Minibinder mutations against a putative phage protein

The target is a putative phage protein of the TIGR01671 family, from Bacillales.

Target sequence: MVNSRFKFRAWEKNLKEIIPVYNIDFEKRMINTDLAWRTFDEVELMQFTGLYDKHHKPIYEGDILRHPPKNEWEEKNFVAFEVFYHDNNNADNHVGFQMNRLHFHGAYAGYYMTEKFLPRYTEGMIVIGNVFENPELVAKKE

Starting binder sequence: SAAEAVAAALRRLLASVDEIEDAELRERLRRLVARLEESGRASAETLEPLENTVRALLAVLDPADSGFSEEQRRSMGESAERRFERIVERAIAA

In silico complex, binder last:
């Protein structure tokens, strides 16, 4: 049985796709997914956060979350949150996975804001993409 | 110049392919390189990840470091070829 937080996925920079990570060779600095190896420089590794969204989808580093829309207007007008790892050792209780509030989409203009990354909040949210596959969800609209 | 950069990247890629011991794999990869060249889409940006694919395979197959069976080595070669081909296909389609 594996309930480990030591699960990874990777952005494959050359093929522009998310791939599962089956092996990490730290000595050779390479990963593989299907026996084809990629160097660390060819991927962006993303760790499983240990938390799940409303639909029990595992939340990874780099995922983008939102609150589920309640109507048609909210489908286009919403606030999204980027999941990231904060490793600033000078910040009290800030080391670990957190959420940045992204700008509002649609009618809202926004700013980034750090959010607490807690189970009772993520269990009510949904993963709608990630920063690699969905750069449009991160980019500021004018 | 850009033409000189492409020629240099191509020479490095083909030199790396020449190091592969599996003759059938070498030839299949050479054909993929030829296909990329004939398309007119070869660039330093497209050739570098191809060389990286081959170099990563060679590093894993190094006899001093490898505990892999013959079947695992063949599977690794086939997987590297699939990545190589996908990169070539994306470059041609772009």

All structures and binding effects described here are predicted by computation, not measured.

1. The first mutant combines A2P and I87L. Binder A2, in helix 1, has no steady target contact, while I87, in helix 4, rests against target loop residues N14 and L15. The double change seems to help predicted binding, and this mutant becomes the current lead. P2 makes no lasting contact, and L87 meets the same two residues. Leucine may fit them better or suit the helix better, but the contacts do not explain the gain, and either mutation could be responsible.

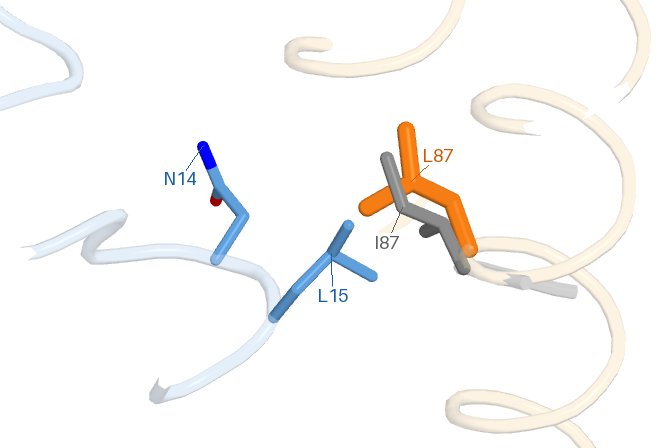
I87L beside target N14 and L15, with the old side chain in gray, the new one in orange and target residues in blue. Each close-up shows one of several predicted models, with close polar atoms joined by dashes; a bond that most other predictions lack is treated as absent in the text.

2. P49V and L87N alter a helix 3 proline that touches target N14 and the leucine that covers N14 and L15. When they are applied, predicted binding weakens sharply. V49 still meets N14, but N87 only grazes L15. The binder shifts, gaining contacts with target K28 and W37 and losing those with L35 and the hydrogen bond from its N52 to E42. A polar amide is probably a poor partner for the target's leucine, though P49V may share the blame.

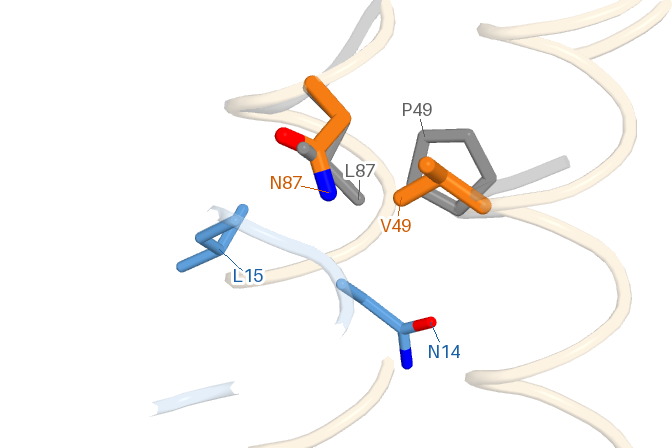
P49V and L87N near target N14 and L15, with the old binder laid onto the new pose.

3. This mutant carries R30L, M76F and S79D. Binder R30, in helix 2, has no steady target contact. In helix 4, M76 touches target L35, while S79 lies against L35 and A36 and hydrogen-bonds to the D34 backbone. Predicted binding gets better, and all three mutations pass into the current lead. L30 stays off the target, but the pose shifts. F76 packs against target M30 and W37 and makes a backbone hydrogen bond to W37, while D79 touches W37 and bonds to the A36 backbone. Binder L57 also reaches W37, A56 reaches E42, N52 switches its hydrogen bond from E42 to N14, and R83 gives up a salt bridge to E12. Fuller burial of the target's tryptophan plausibly outweighs the losses, though no single mutation can be credited.

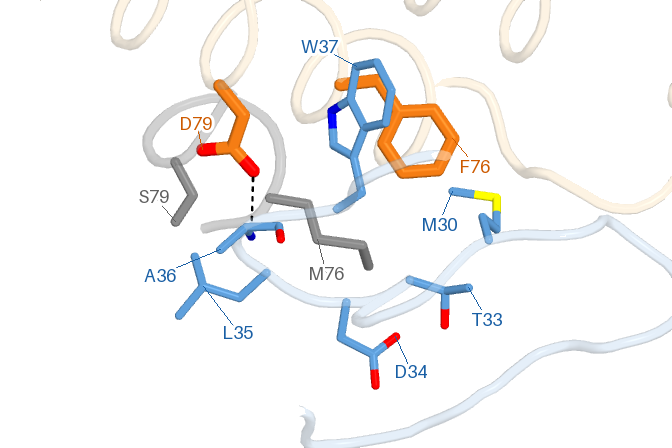
S79D and M76F with target M30 and T33 through W37.

4. D65S replaces a binder loop residue that forms a salt bridge with target K28, and L87I restores the original isoleucine beside N14 and L15. This mutant's predicted engagement with the target remains about steady, and the current lead is kept. S65 has no lasting contact, I87 touches only L15, and binder R90 gains a salt bridge to target E17. The K28 pairing looks dispensable and isoleucine acceptable, unless opposing effects cancel.

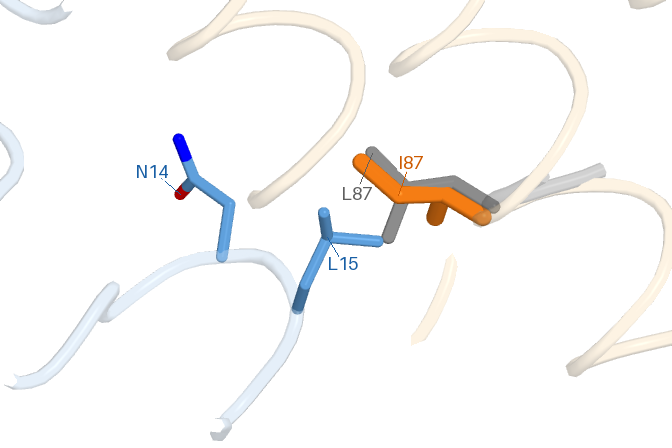
L87I next to target N14 and L15.

5. T53I changes a helix 3 residue that only brushes target N14 and E42, and F84I changes a helix 4 residue with no steady target contact. Binding is assessed as stronger in the prediction than that of the current lead, which this mutant replaces. I53 settles against N14, and binder D79 adds a hydrogen bond to the target's W37 backbone. The larger side chain at 53 may fill a gap. I84 stays off the target, but could contribute by adjusting how the binder's helices pack.

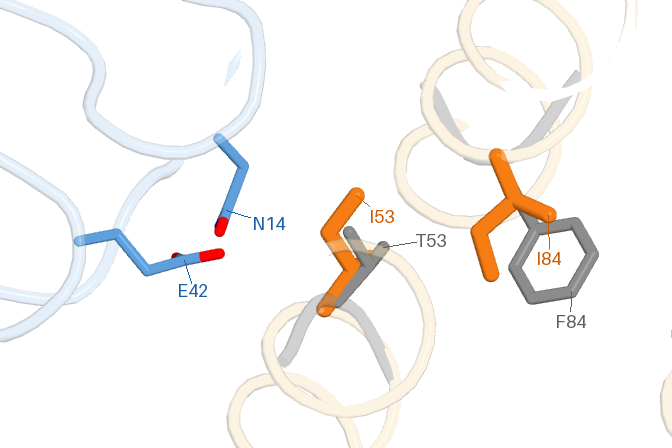
T53I and F84I, with target N14 and E42.

6. A80P and R86N both lie in helix 4. A80 sits at the very edge of target W37, while R86 leans on L15 and forms a salt bridge with E17. The pair seems to hurt predicted binding badly. No reliable pose emerges, so new contacts cannot be described. Proline within a helix removes a backbone hydrogen bond and may kink this binding surface, and the short, neutral asparagine cannot replace the salt bridge.

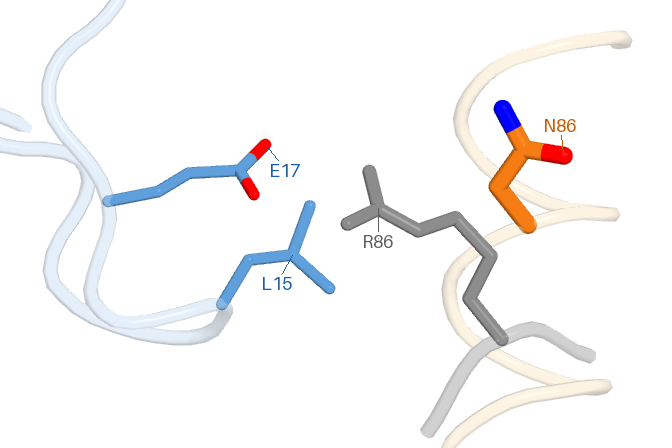
R86N near target L15 and E17, with the mutant laid onto the earlier design's pose.

7. P49N and A80W replace the proline against target N14 and the alanine at the edge of W37. With both applied, binding is expected to weaken greatly. The binder's position on the target is left uncertain. Tryptophan may be too large for position 80, and asparagine may lose the proline's fit against N14, but the two effects cannot be separated.

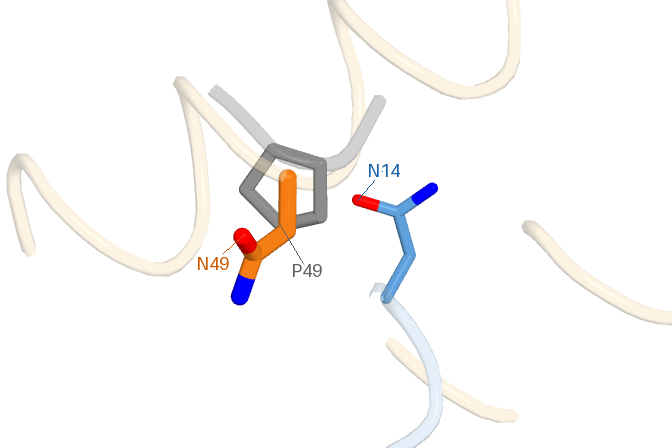
P49N beside target N14.

8. A56W and F76W act on the two helices flanking target W37. Binder A56 touches W37 and E42, and F76 covers M30 and W37. Here, predicted binding gets much worse. W56 extends its contacts to target T39 and D41, while W76 keeps the old ones and adds a hydrogen bond to the T33 backbone. Elsewhere, binder F68 leaves target M30, R86 leaves L15, and R83 loses its bond to the W37 backbone. The big rings appear to win local contacts at the expense of the wider fit.

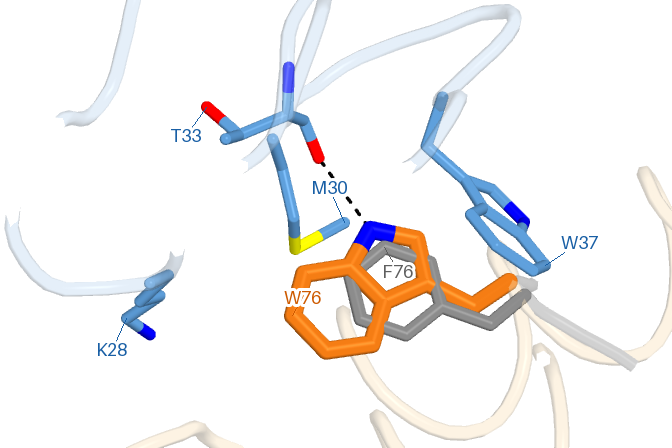
F76W among target K28, M30, T33 and W37.

9. This mutant combines D65E, R83Q and L87Y. In the current lead, D65 has no steady target contact and L87 touches target L15. R83, in helix 4, lies against L15, W37 and R38, hydrogen-bonds to the W37 backbone and forms a salt bridge with E42, despite the nearby positive charge of R38. Predicted engagement with the target fades markedly. E65 remains free and Y87 keeps L15, but Q83 retains only R38. Binder D79 also loses its bond to W37, and R86 leaves L15 and comes close to the like charge of R38. The likeliest cause is that glutamine lacks arginine's reach and charge.

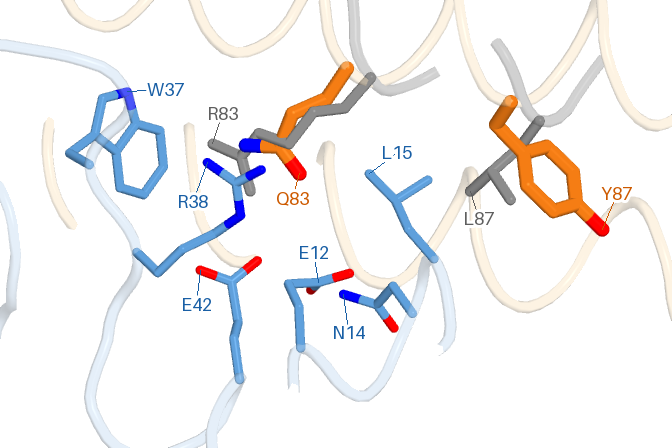
R83Q and L87Y with target E12, N14, L15, W37, R38 and E42.

10. R83L and R90Y remove two helix 4 arginines, the one bridging to target E42 and another that hydrogen-bonds to the L15 backbone. Modelled binding is far weaker than that of the current lead. There is no trustworthy pose to inspect. Leucine can form neither of R83's polar bonds, which may account for the loss, although the tyrosine could also contribute.

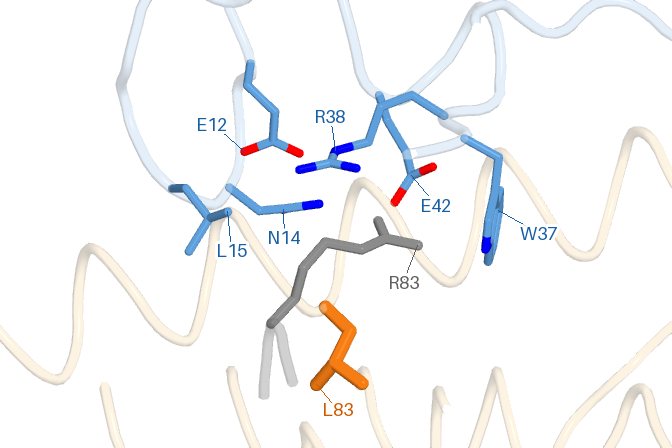
R83L near target L15, W37, R38 and E42, with the mutant laid onto the earlier design's pose.

11. I53H changes the isoleucine against target N14, and R83I changes the arginine spanning L15, W37, R38 and E42. Together they seem to hurt predicted binding. H53 leaves N14 to touch W37 and hydrogen-bond to E42. I83 meets only R38, and binder D79 loses its bond to the W37 backbone. The histidine may partly make up for the missing arginine at E42, which would fit a milder drop than in mutants 9 and 10.

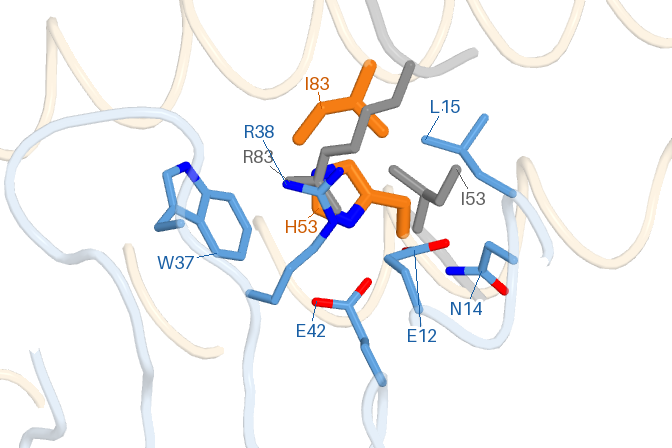
R83I and I53H with target N14, L15, W37, R38 and E42.

12. The mutations are L57M, F76M and R90P. Binder L57, in helix 3, touches target W37, F76 covers M30 and W37, and R90 bonds to the L15 backbone. When they are applied, the model indicates that binding should weaken. M57 and P90 make no steady contact, and M76 keeps its packing but lacks the backbone hydrogen bond to W37. Binder A56 and V60 also leave W37, and D79 loses its bond to A36, although R83 regains target E12. The enclosure around the tryptophan seems to loosen, and proline may fray the end of helix 4.

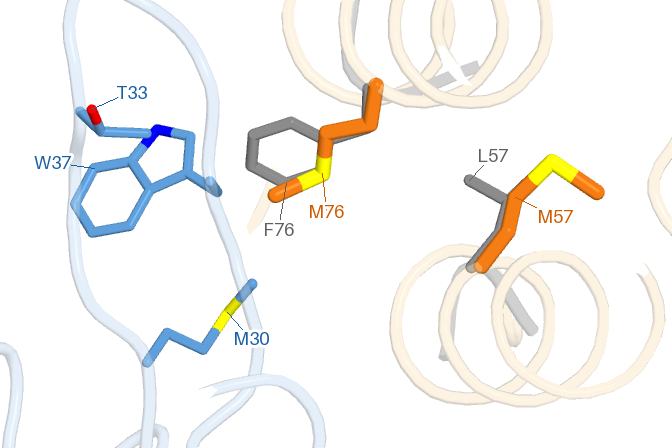
F76M and L57M around target M30, T33 and W37.

13. N52D and R83E introduce two acids, in place of the helix 3 asparagine that hydrogen-bonds to target N14 and the arginine paired with E42. In this case, computed binding gets far worse. No dependable pose is found. Charge repulsion is a reasonable inference, since both positions lie near target E42 and position 83 is also near E12.

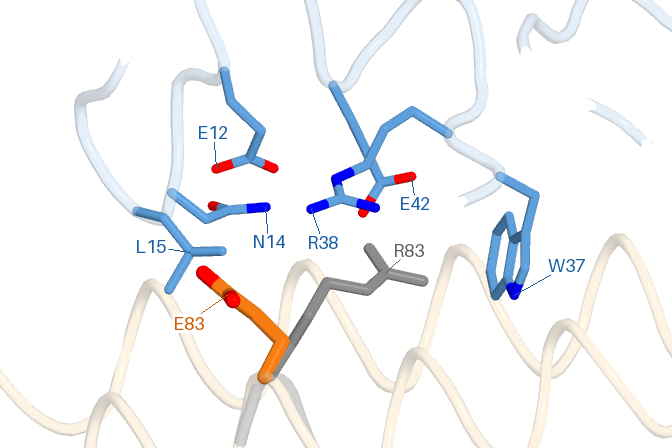
R83E near target E12, W37, R38 and E42, with the mutant laid onto the earlier design's pose.

14. D79V and R83Y replace the aspartate bonded to the backbone of target A36 and W37, and the arginine bonded to W37 and E42. The mutant's expected engagement with the target falls away steeply. V79 rests on L35, A36 and W37, and Y83 on L15 and R38, but neither keeps those polar bonds. Binder R86 also slips off L15. Packing alone apparently does not replace hydrogen bonds to this loop's backbone and the salt bridge beside it.

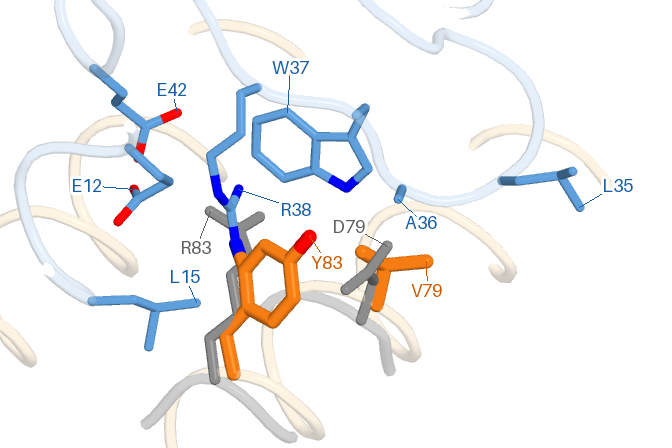
R83Y and D79V with target L15, L35, A36, W37, R38 and E42.

15. A56H, D79L and R83K change the alanine against target W37 and E42, the aspartate holding the loop backbone, and the arginine bridging to E42. Predicted binding comes out much weaker than that of the current lead. H56 touches T39 and hydrogen-bonds to E42 but leaves W37, and L79 meets L35 and W37 without hydrogen bonds. K83 keeps the W37 backbone bond and stays next to R38, yet misses E42. Binder F76 loses target M30, and R86 loses L15. Positive charge alone may not suffice at 83, though the other two mutations could explain much of the drop.

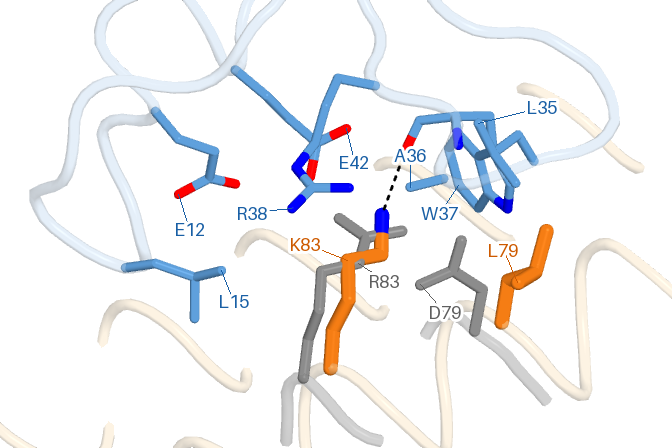
R83K and D79L with target L15, L35, A36, W37, R38 and E42.

16. R86K and L87M alter two neighbors that both touch target L15, with R86 also pairing with E17. These changes seem to hurt predicted binding. K86 preserves the salt bridge but leaves L15, while M87 reaches both N14 and L15. Binder P49 loses N14, and R83 loses its bond to the W37 backbone. Arginine at 86 may matter for its packing as well as its charge, or methionine may disturb the neighboring contacts.

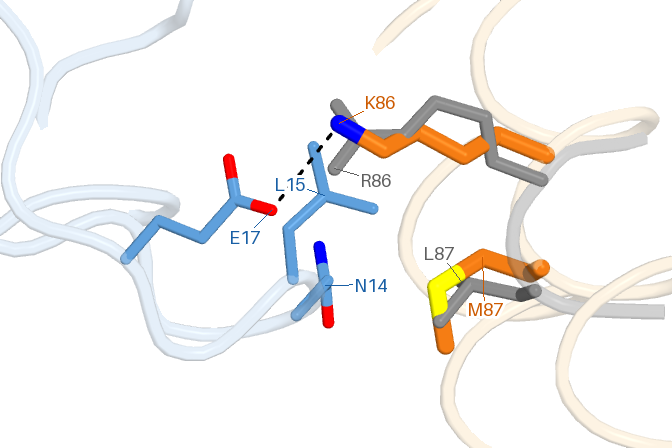
R86K and L87M beside target N14, L15 and E17.

17. This mutant carries V60I, A80L and R86F. Binder V60, in helix 3, touches target M30 and W37, A80 skims W37, and R86 contacts L15 and E17. With these applied, binding is predicted to weaken greatly. I60 keeps only W37, L80 still hardly reaches it, and F86 retains L15 without the salt bridge. Binder D79 loses both backbone bonds, and R83 leaves L15. Extra bulk near W37 may displace helix 4, compounding the lost charge pair.

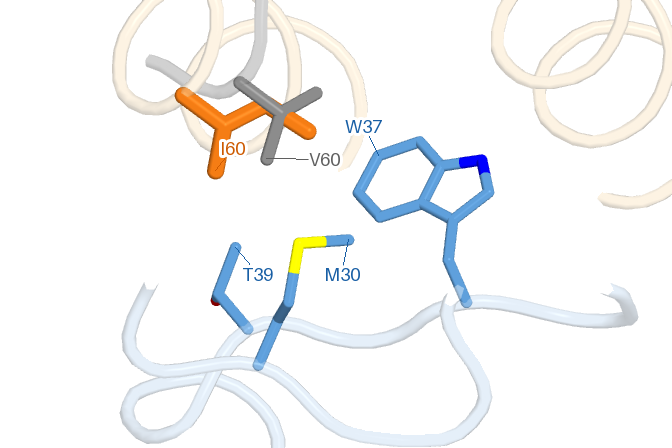
V60I near target M30, W37 and T39.

The best design overall is mutant 5, which carries A2P, R30L, T53I, M76F, S79D, F84I and I87L. Its modelled interface is confident, and it is predicted to bind far better than the starting design.

Final binder sequence: SPAEAVAAALRRLLASVDEIEDAELRERLLRLVARLEESGRASAETLEPLENIVRALLAVLDPADSGFSEEQRRSFGEDAERRIERLVERAIAA

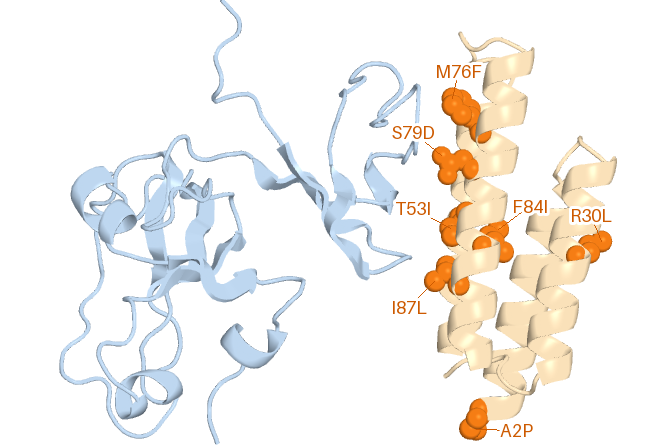
The whole final complex, with the target in pale blue, the binder in pale orange and side chains that differ from the start as orange spheres.

The predictions favor a binder whose helices 3 and 4 close around target W37, with the caveat that every mutant changes several positions at once. The preferred packing uses a small residue at binder position 56, aliphatic side chains at 57 and 60, and phenylalanine at 76, with F68 extending the contact over target K28 and M30. Aspartate at 79 holds the loop's backbone. Arginine at 83 combines packing, a backbone hydrogen bond and the salt bridge to target E42, and every mutant replacing it is predicted to bind more weakly.

Around target N14 and L15, the predictions favor binder P49, a hydrogen-bonding N52, isoleucine at 53 and leucine or isoleucine at 87. Arginine at 86 serves both L15 and E17, and R90 bonds to the L15 backbone. They disfavor bulky residues at 56 and 80, proline in helix 4, acids facing target E12 and E42, and hydrophobic replacements for the polar anchors at 79, 83 and 86.